Nanobody replacements against a Bordetella DUF1877 family protein

Target, a DUF1877 family protein from Bordetella: MSLPNALFLARRDDAIDYVGGEGDAVRNLFEFGGITDLDLGNLYAIVTAQEFDFDQHELSPLQADADGELFELPEDLVAALADMDEADVQRIALEWSRTEELNCDEQDLIPLVQALASLARAAGGEDRVYFMQ

Starting nanobody (numbered sequentially, not by an antibody scheme): QVQLQESGGGLVQAGGSLRLSCAASGSISSILYMGWYRQAPGKEREFVAGISSGGSTRYADSVKGRFTISRDNDTVYLQMNSLKPEDTAVYYCAAAGFPFVTNERFFRYWGQGTQVTVSS

A model of the two together, with the target as the first chain:
């Protein structure tokens, strides 16, 4: 069984309510499994064309409790994701699939990279992109 | 929360047919892909077939031409024809928020499984 995951668009307070089981005012919800905050850190370095740096690319949870951990994606990551075209999606999925932590077929990651790009393009104003593990 | 319930497993002679059903309930609006995995004794769980909310299907090479996945509302079916002893396994229904996923690590919800036994 994989670890549970979610990606979604929300205002900060709504995201916190969602993780705590107290609301459902999230949008563009994707429920899946098998991705960790370290995997997103690797993606962050890849999408921004940097070597992975633990201090820069490690995500810190906004909230962690018995039901899960909530992460807000950094603004520069969101901006880079929003700018991806189809060729970028293919390249990023391939590069991410080759990380030691994932080591999987890049075709399995394309839908996830596409979802991240879609969420990133929809972010703005008070809406941010959230990851739950 | 989504719950998946399989049914339709059983014992069948080689060459026979079975139809598995998977009923989804709960907060199903985020489910974009449903499929079947199977696990034979002593083997790793493997992808069998999947269907997207838009009706597009995928099959493992080992079952193409013999198995058909379909859906009716919140229920997904696996029609299994020309069954072989090698098809003996526990069959699991699975669901994910992404279409066309074959790697089990990315599926969020799983059923309890239903046994299919094909005698020679």
């Amino acid at each position: 069984m994989s670890l549970p995951n979610a990606l979604f668009l929300a205002r900060r307070d709504d995201a916190i309510d969602y993780v705590g089981g107290e609301g459902d005012a999230v949008r563009n919800l994707f429920e899946f499994g098998g991705i960790t905050d370290l995997d997103l850190g690797n993606l962050y370095a890849i999408v921004t064309a940097q070597e992975f740096d633990f201090d820069q690319h490690e995500l810190s949870p906004l909230q962690a409790d018995a039901d899960g951990e909530l992460f807000e994606l950094p603004e520069d990551l969101v901006a880079a994701l929003a700018d991806m075209d189809e060729a970028d999606v293919q390249r990023i999925a391939l590069e991410w699939s080759r990380t030691e932590e994932l080591n999987c077929d890049e075709q399995d990651l394309i839908p996830l990279v596409q979802a991240l790009a879609s969420l990133a393009r929809a972010a703005g104003g008070e809406d941010r992109v959230y990851f739950m593990q | 929360q989504v719950q998946l319930q399989e049914s339709g497993g059983g014992l069948v002679q080689a060459g026979g047919s079975l139809r598995l059903s998977c009923a989804a309930s709960g907060s199903i609006s985020s489910i974009l892909y449903m499929g079947w995995y199977r696990q034979a004794p002593g083997k790793e769980r493997e992808f069998v077939a999947g269907i997207s909310s838009g009706g597009s299907t995928r099959y493992a090479d080992s079952v193409k031409g013999r198995f058909t996945i379909s859906r009716d509302n919140d229920t997904v079916y696996l029609q299994m024809n020309s069954l072989k002893p090698e098809d003996t396994a526990v069959y699991y229904c699975a669901a994910a928020g992404f279409p066309f996923v074959t790697n089990e690590r990315f599926f969020r919800y799983w059923g309890q499984g239903t046994q299919v036994t094909v005698s020679s």

All structures and binding outcomes here are computed predictions, not measurements.

1. Q: Binder Phe107, in the CDR3 loop, only grazes target Ser2 and Gly33. What does F107E do to affinity? A: Predicted affinity falls sharply, and the starting design remains the baseline. The variant cannot be placed reliably on the target. So little contact hardly explains the loss, but a new negative charge near target Glu31 may be unwelcome.

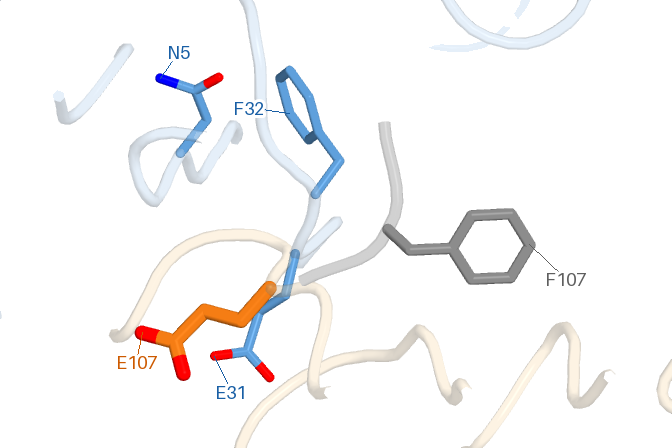
F107E overlaid on the earlier pose, with the old side chain gray, the new one orange, and target Asn5, Glu31 and Phe32 blue. Each close-up shows one of several predicted models, with close polar atoms joined by dashes; the discussion ignores those that don't recur across predictions.

2. Q: Binder Gly97, in CDR3, shares a backbone hydrogen bond with target Glu31. Is binding stronger or weaker with G97F? A: Much weaker, by prediction. No dependable binding arrangement emerges. Glycine takes little room and allows unusual backbone angles, and a phenyl ring may remove either advantage.

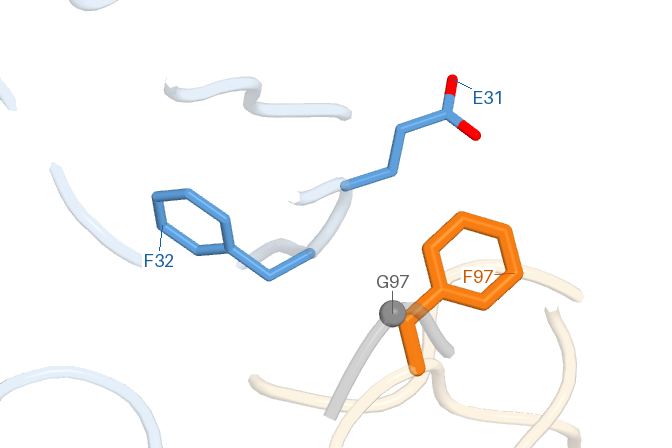
G97F beside target Glu31 and Phe32.

3. Q: Binder Gly97 bonds to the backbone of target Glu31, while binder Tyr109, also in CDR3, rests against that glutamate and hydrogen-bonds to it. Does G97Q+Y109F hurt or help? A: It hurts predicted binding badly, leaving the complex uncertain. Glutamine may crowd the backbone pairing, and phenylalanine lacks tyrosine's hydroxyl, but their effects cannot be separated.

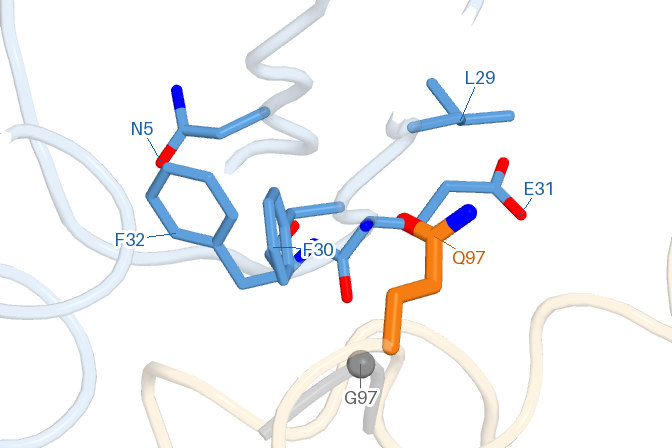
G97Q overlaid on the earlier pose, near target Leu29, Phe30, Glu31 and Phe32.

4. Q: Binder Phe107 brushes target Ser2 and Gly33, and its CDR3 neighbor Arg108 lies against target Pro4, Glu31 and Phe32. Tighter or looser binding after F107N+R108A? A: Far tighter, as modelled, so both replacements enter the baseline. Asn107 skims target Phe32 and Gly33, and Ala108 keeps contact with Glu31 and Phe32. Binder Tyr109 now reaches target Pro4, while binder Arg105 loses a backbone hydrogen bond to target Ser2. Shedding bulk may let the loop settle against the target's strand, though neither replacement can be credited alone.

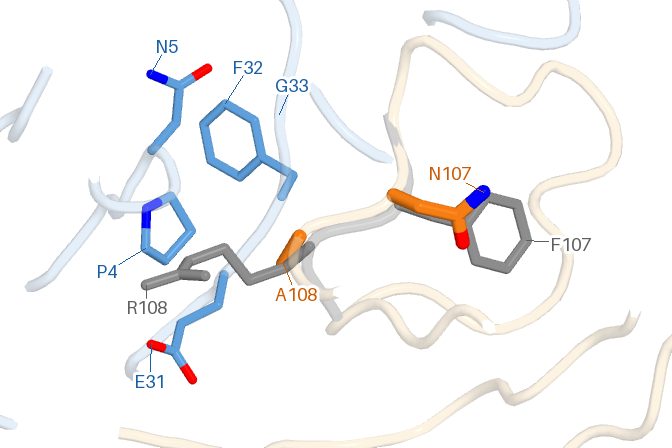
F107N+R108A with target Pro4, Glu31, Phe32 and Gly33.

5. Q: Binder Ser30, in CDR1, hydrogen-bonds to target Glu31. Could S30G weaken the interaction? A: Unlikely; predicted binding stays similar, and the baseline keeps serine. Gly30 makes no lasting contact with the target, which suggests that the serine's bond contributes little.

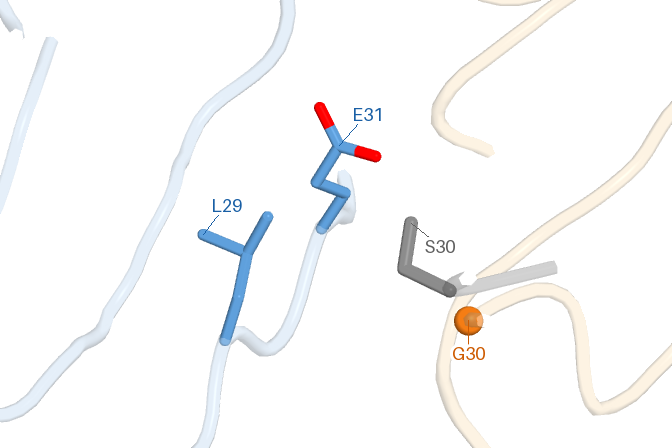
S30G near target Leu29 and Glu31.

6. Q: Binder Ser30 and Gly97 both hydrogen-bond to target Glu31. Before I order S30R+G97R, does it hurt binding? A: Yes, predicted binding suffers greatly. Arg30 finds no steady partner. Arg97 keeps the backbone bond, forms a salt bridge with Glu31 and lies against target Leu29, Phe30 and Glu31, but binder Phe106 loses contact with target Cys104. Fitting a large residue at 97 may shift the rest of CDR3, consistent with the other losses of this glycine, although Arg30 could share the blame.

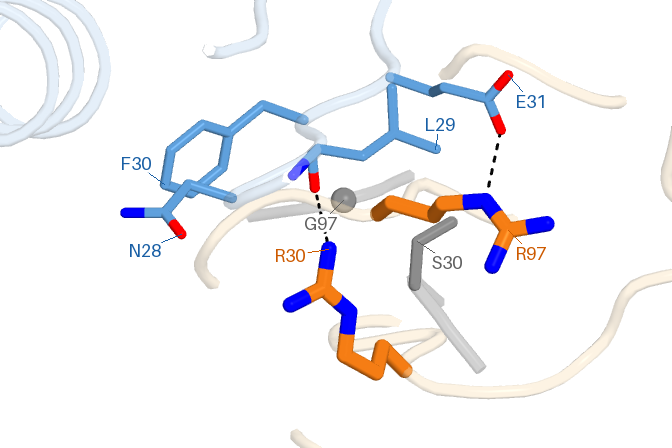
S30R+G97R with target Asn28, Leu29, Phe30 and Glu31.

7. Q: Binder Phe106, in CDR3, sits among target Ile35, Cys104, Asp108 and Leu109 and shares a backbone hydrogen bond with Gly33. Binder Tyr109 touches target Pro4 and bonds to Glu31. How does F106N+Y109K affect affinity? A: Computed affinity drops steeply, with no trustworthy pose. A small polar asparagine is probably a poor substitute for a ring in a largely nonpolar patch, but the lysine may also contribute.

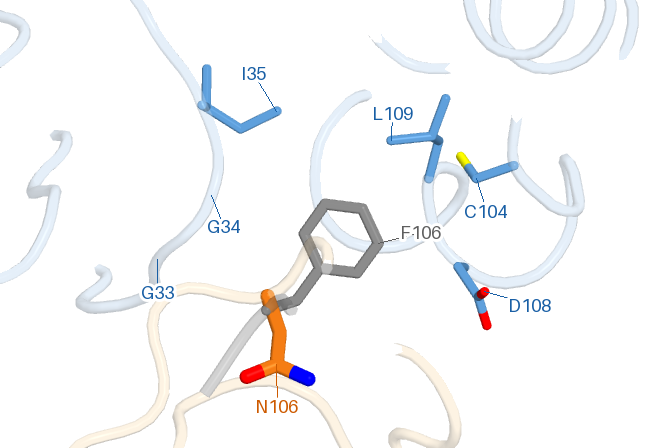
F106N overlaid on the earlier pose, among target Gly33, Ile35, Cys104, Asp108 and Leu109.

8. Q: Binder Phe98, in CDR3, nestles against target Phe30, Phe32, Pro111, Leu112 and Ala115, while binder Phe106 covers the patch around target Ile35 and Leu109. Which word fits F98V+F106V, stronger or weaker? A: Weaker, by a wide predicted margin, and the binder's placement becomes unclear. Valine is hydrophobic, but it is short and branches near the backbone, so it may fail to reach into one or both sites.

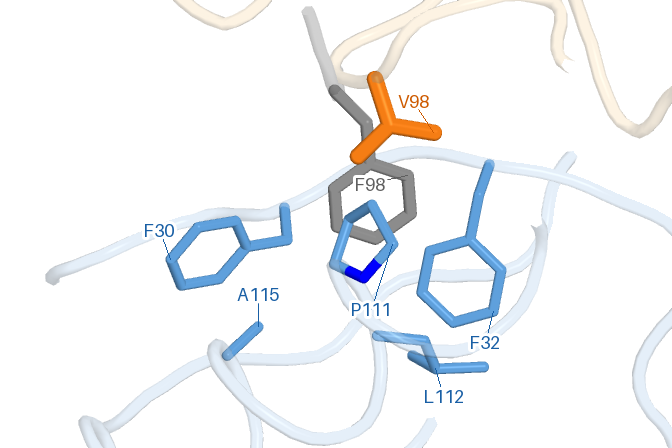
F98V overlaid on the earlier pose, with target Phe30, Phe32, Pro111, Leu112 and Ala115.

9. Q: Binder Arg105, in CDR3, hydrogen-bonds to the backbones of target Gly34, Glu101 and Leu102, leans on Leu102 and forms a salt bridge with Asp39. Does R105L help or hurt? A: It is predicted to hurt severely, and no convincing complex forms. Leucine's side chain has neither a charge nor hydrogen-bond donors, so it probably cannot tie these target loops to the binder as arginine does.

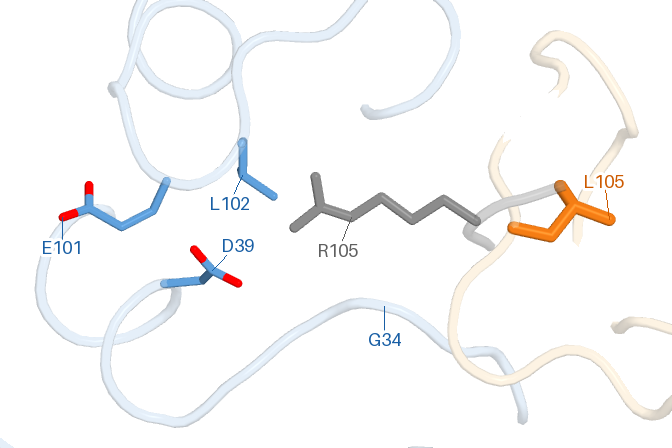
R105L overlaid on the earlier pose, with target Gly34, Asp39, Glu101 and Leu102.

10. Q: Binder Ala108 touches target Glu31 and Phe32, and binder Tyr109 meets target Pro4 and hydrogen-bonds to Glu31. Tighter or looser after A108L+Y109K? A: Much looser in the prediction, with no reliable contacts to inspect. Losing the tyrosine is a plausible cause shared with trial 7. Leucine may also fit poorly, although the starting design accommodates a long arginine there.

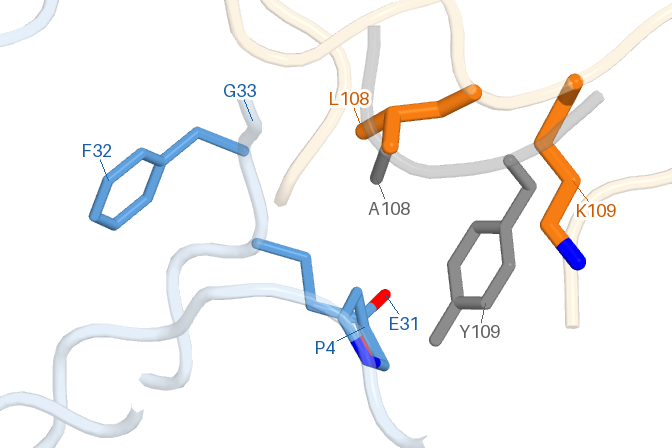
A108L+Y109K beside target Pro4, Glu31, Phe32 and Gly33.

11. Q: Binder Asn107 makes only glancing contact with target Phe32 and Gly33. Could N107Q weaken the interaction? A: Unlikely; it is predicted to strengthen it, and Gln107 joins the baseline. Its own contacts remain just as faint, but binder Val101 now rests on target Asp108 and Pro111. The benefit may be indirect, with the longer neutral amide favoring a loop shape that meets the target's helix.

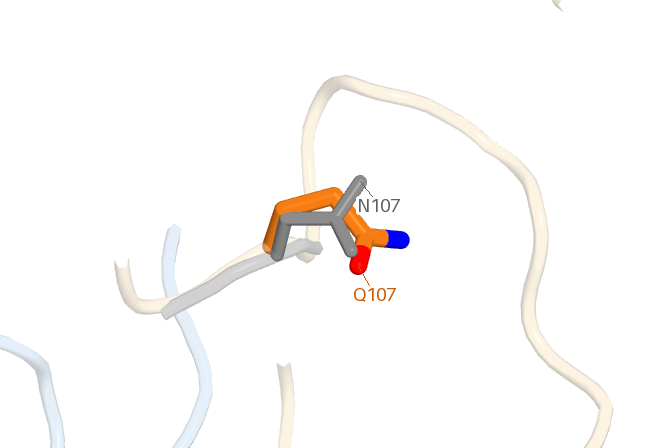
N107Q, with no target residue close enough to be drawn.

12. Q: Binder Phe98 occupies the site lined by target Phe30, Phe32, Pro111, Leu112 and Ala115. Before F98Y goes on the order sheet, does it hurt binding? A: Yes, modelled binding suffers. Tyr98 gains hydrogen bonds to the backbones of target Asp108 and Leu112 but loses contact with Phe30 and Ala115. Those bonds probably do not repay the cost of fitting a hydroxyl into a greasy pocket.

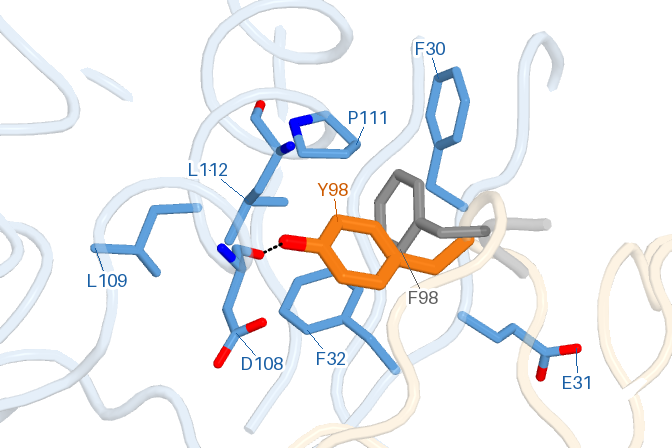
F98Y among target Phe30, Phe32, Asp108, Pro111 and Leu112.

13. Q: In the current baseline, binder Ser30 touches target Leu29 and hydrogen-bonds to Glu31. What is the effect of S30G here? A: There is no discernible change in predicted affinity, and serine stays. Gly30 makes a backbone-to-backbone bond with Glu31, while binder Arg105 loses a hydrogen bond to the backbone of target Gly34. As in trial 5, the serine side chain appears dispensable.

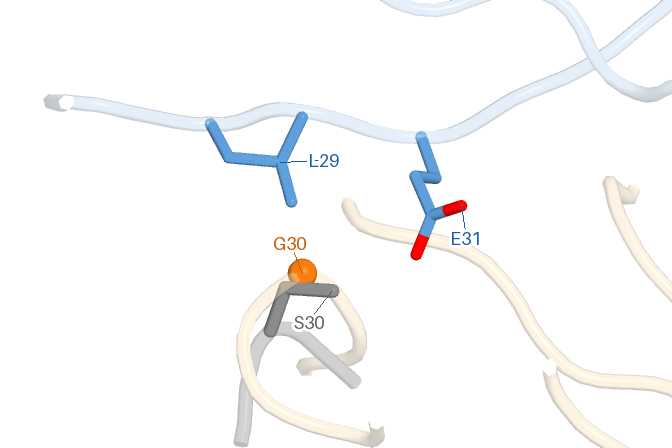
S30G beside target Leu29 and Glu31.

14. Q: Binder Phe98 spans Phe30 and Phe32 on the target's strand and Pro111, Leu112 and Ala115 on its helix. Is the F98L variant's binding stronger or weaker? A: Stronger, as computed, and Leu98 is carried into the baseline. It keeps target Phe30, Phe32 and Leu112 while giving up Pro111 and Ala115. The contacts alone do not explain the gain; a smaller, flexible, wholly nonpolar side chain may fit with less strain.

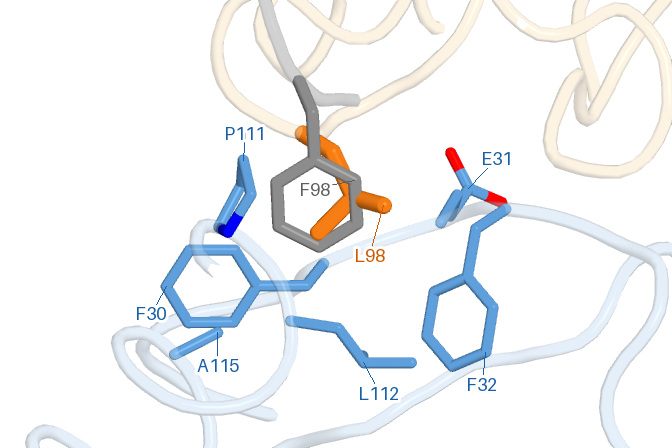
F98L with target Phe30, Phe32, Pro111, Leu112 and Ala115.

15. Q: Binder Tyr109 lies against target Pro4 and Glu31 and hydrogen-bonds to the latter. Does Y109D hurt or help? A: It hurts predicted binding heavily, so tyrosine stays. The variant has no well-defined pose. Aspartate removes the ring and probably sets a repelling negative charge beside Glu31.

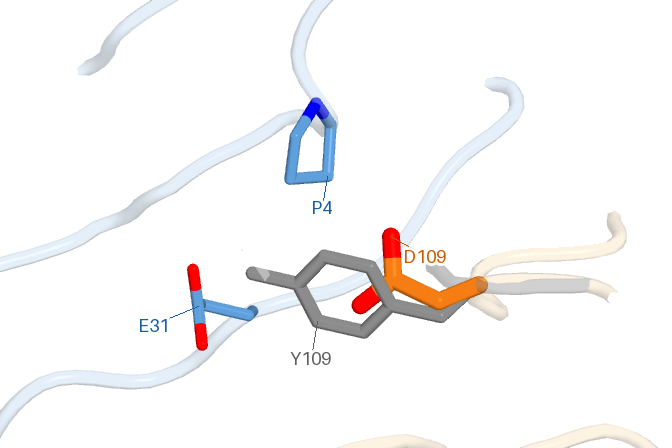
Y109D overlaid on the earlier pose, with target Pro4 and Glu31.

The best design overall carries F98L+F107Q+R108A and is predicted to bind far better than the starting nanobody.

Final sequence: QVQLQESGGGLVQAGGSLRLSCAASGSISSILYMGWYRQAPGKEREFVAGISSGGSTRYADSVKGRFTISRDNDTVYLQMNSLKPEDTAVYYCAAAGLPFVTNERFQAYWGQGTQVTVSS

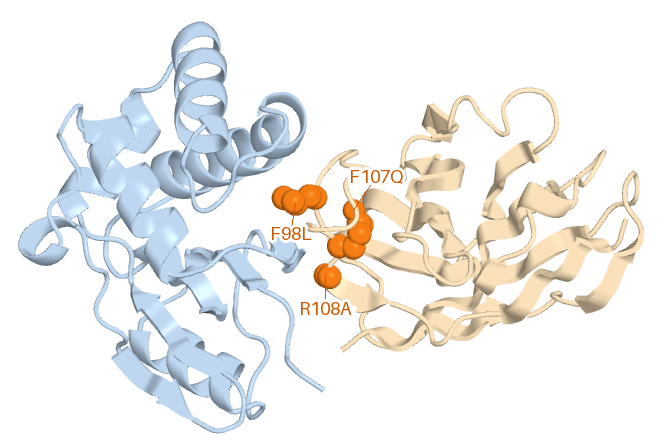
The final complex, with the target pale blue, the binder pale orange and the side chains that differ from the start as orange spheres.

The predictions favor a binder whose CDR3 makes backbone hydrogen bonds with target Glu31 and Gly33 and sets hydrophobic side chains between the target's strand and helix. On the binder, that means glycine at 97, a nonpolar residue at 98 (leucine over phenylalanine, and both over tyrosine) and phenylalanine at 106. Arginine is favored at 105 for bonding to the target's loop backbones, and tyrosine at 109 for meeting target Pro4 and Glu31. The case for binder Phe106 rests on its contacts and on paired replacements only.

Around these anchors, the predictions favor neutral glutamine at binder position 107 together with a small alanine at 108, while position 30 accepts serine or glycine. They disfavor larger residues at 97, acidic residues at 107 or 109, leucine at 105, and shortening both 98 and 106 to valine. An added salt bridge or hydrogen bond is not enough reason to keep a replacement, since the variants with binder Arg97 and Tyr98 gain such contacts and are still predicted to bind more weakly.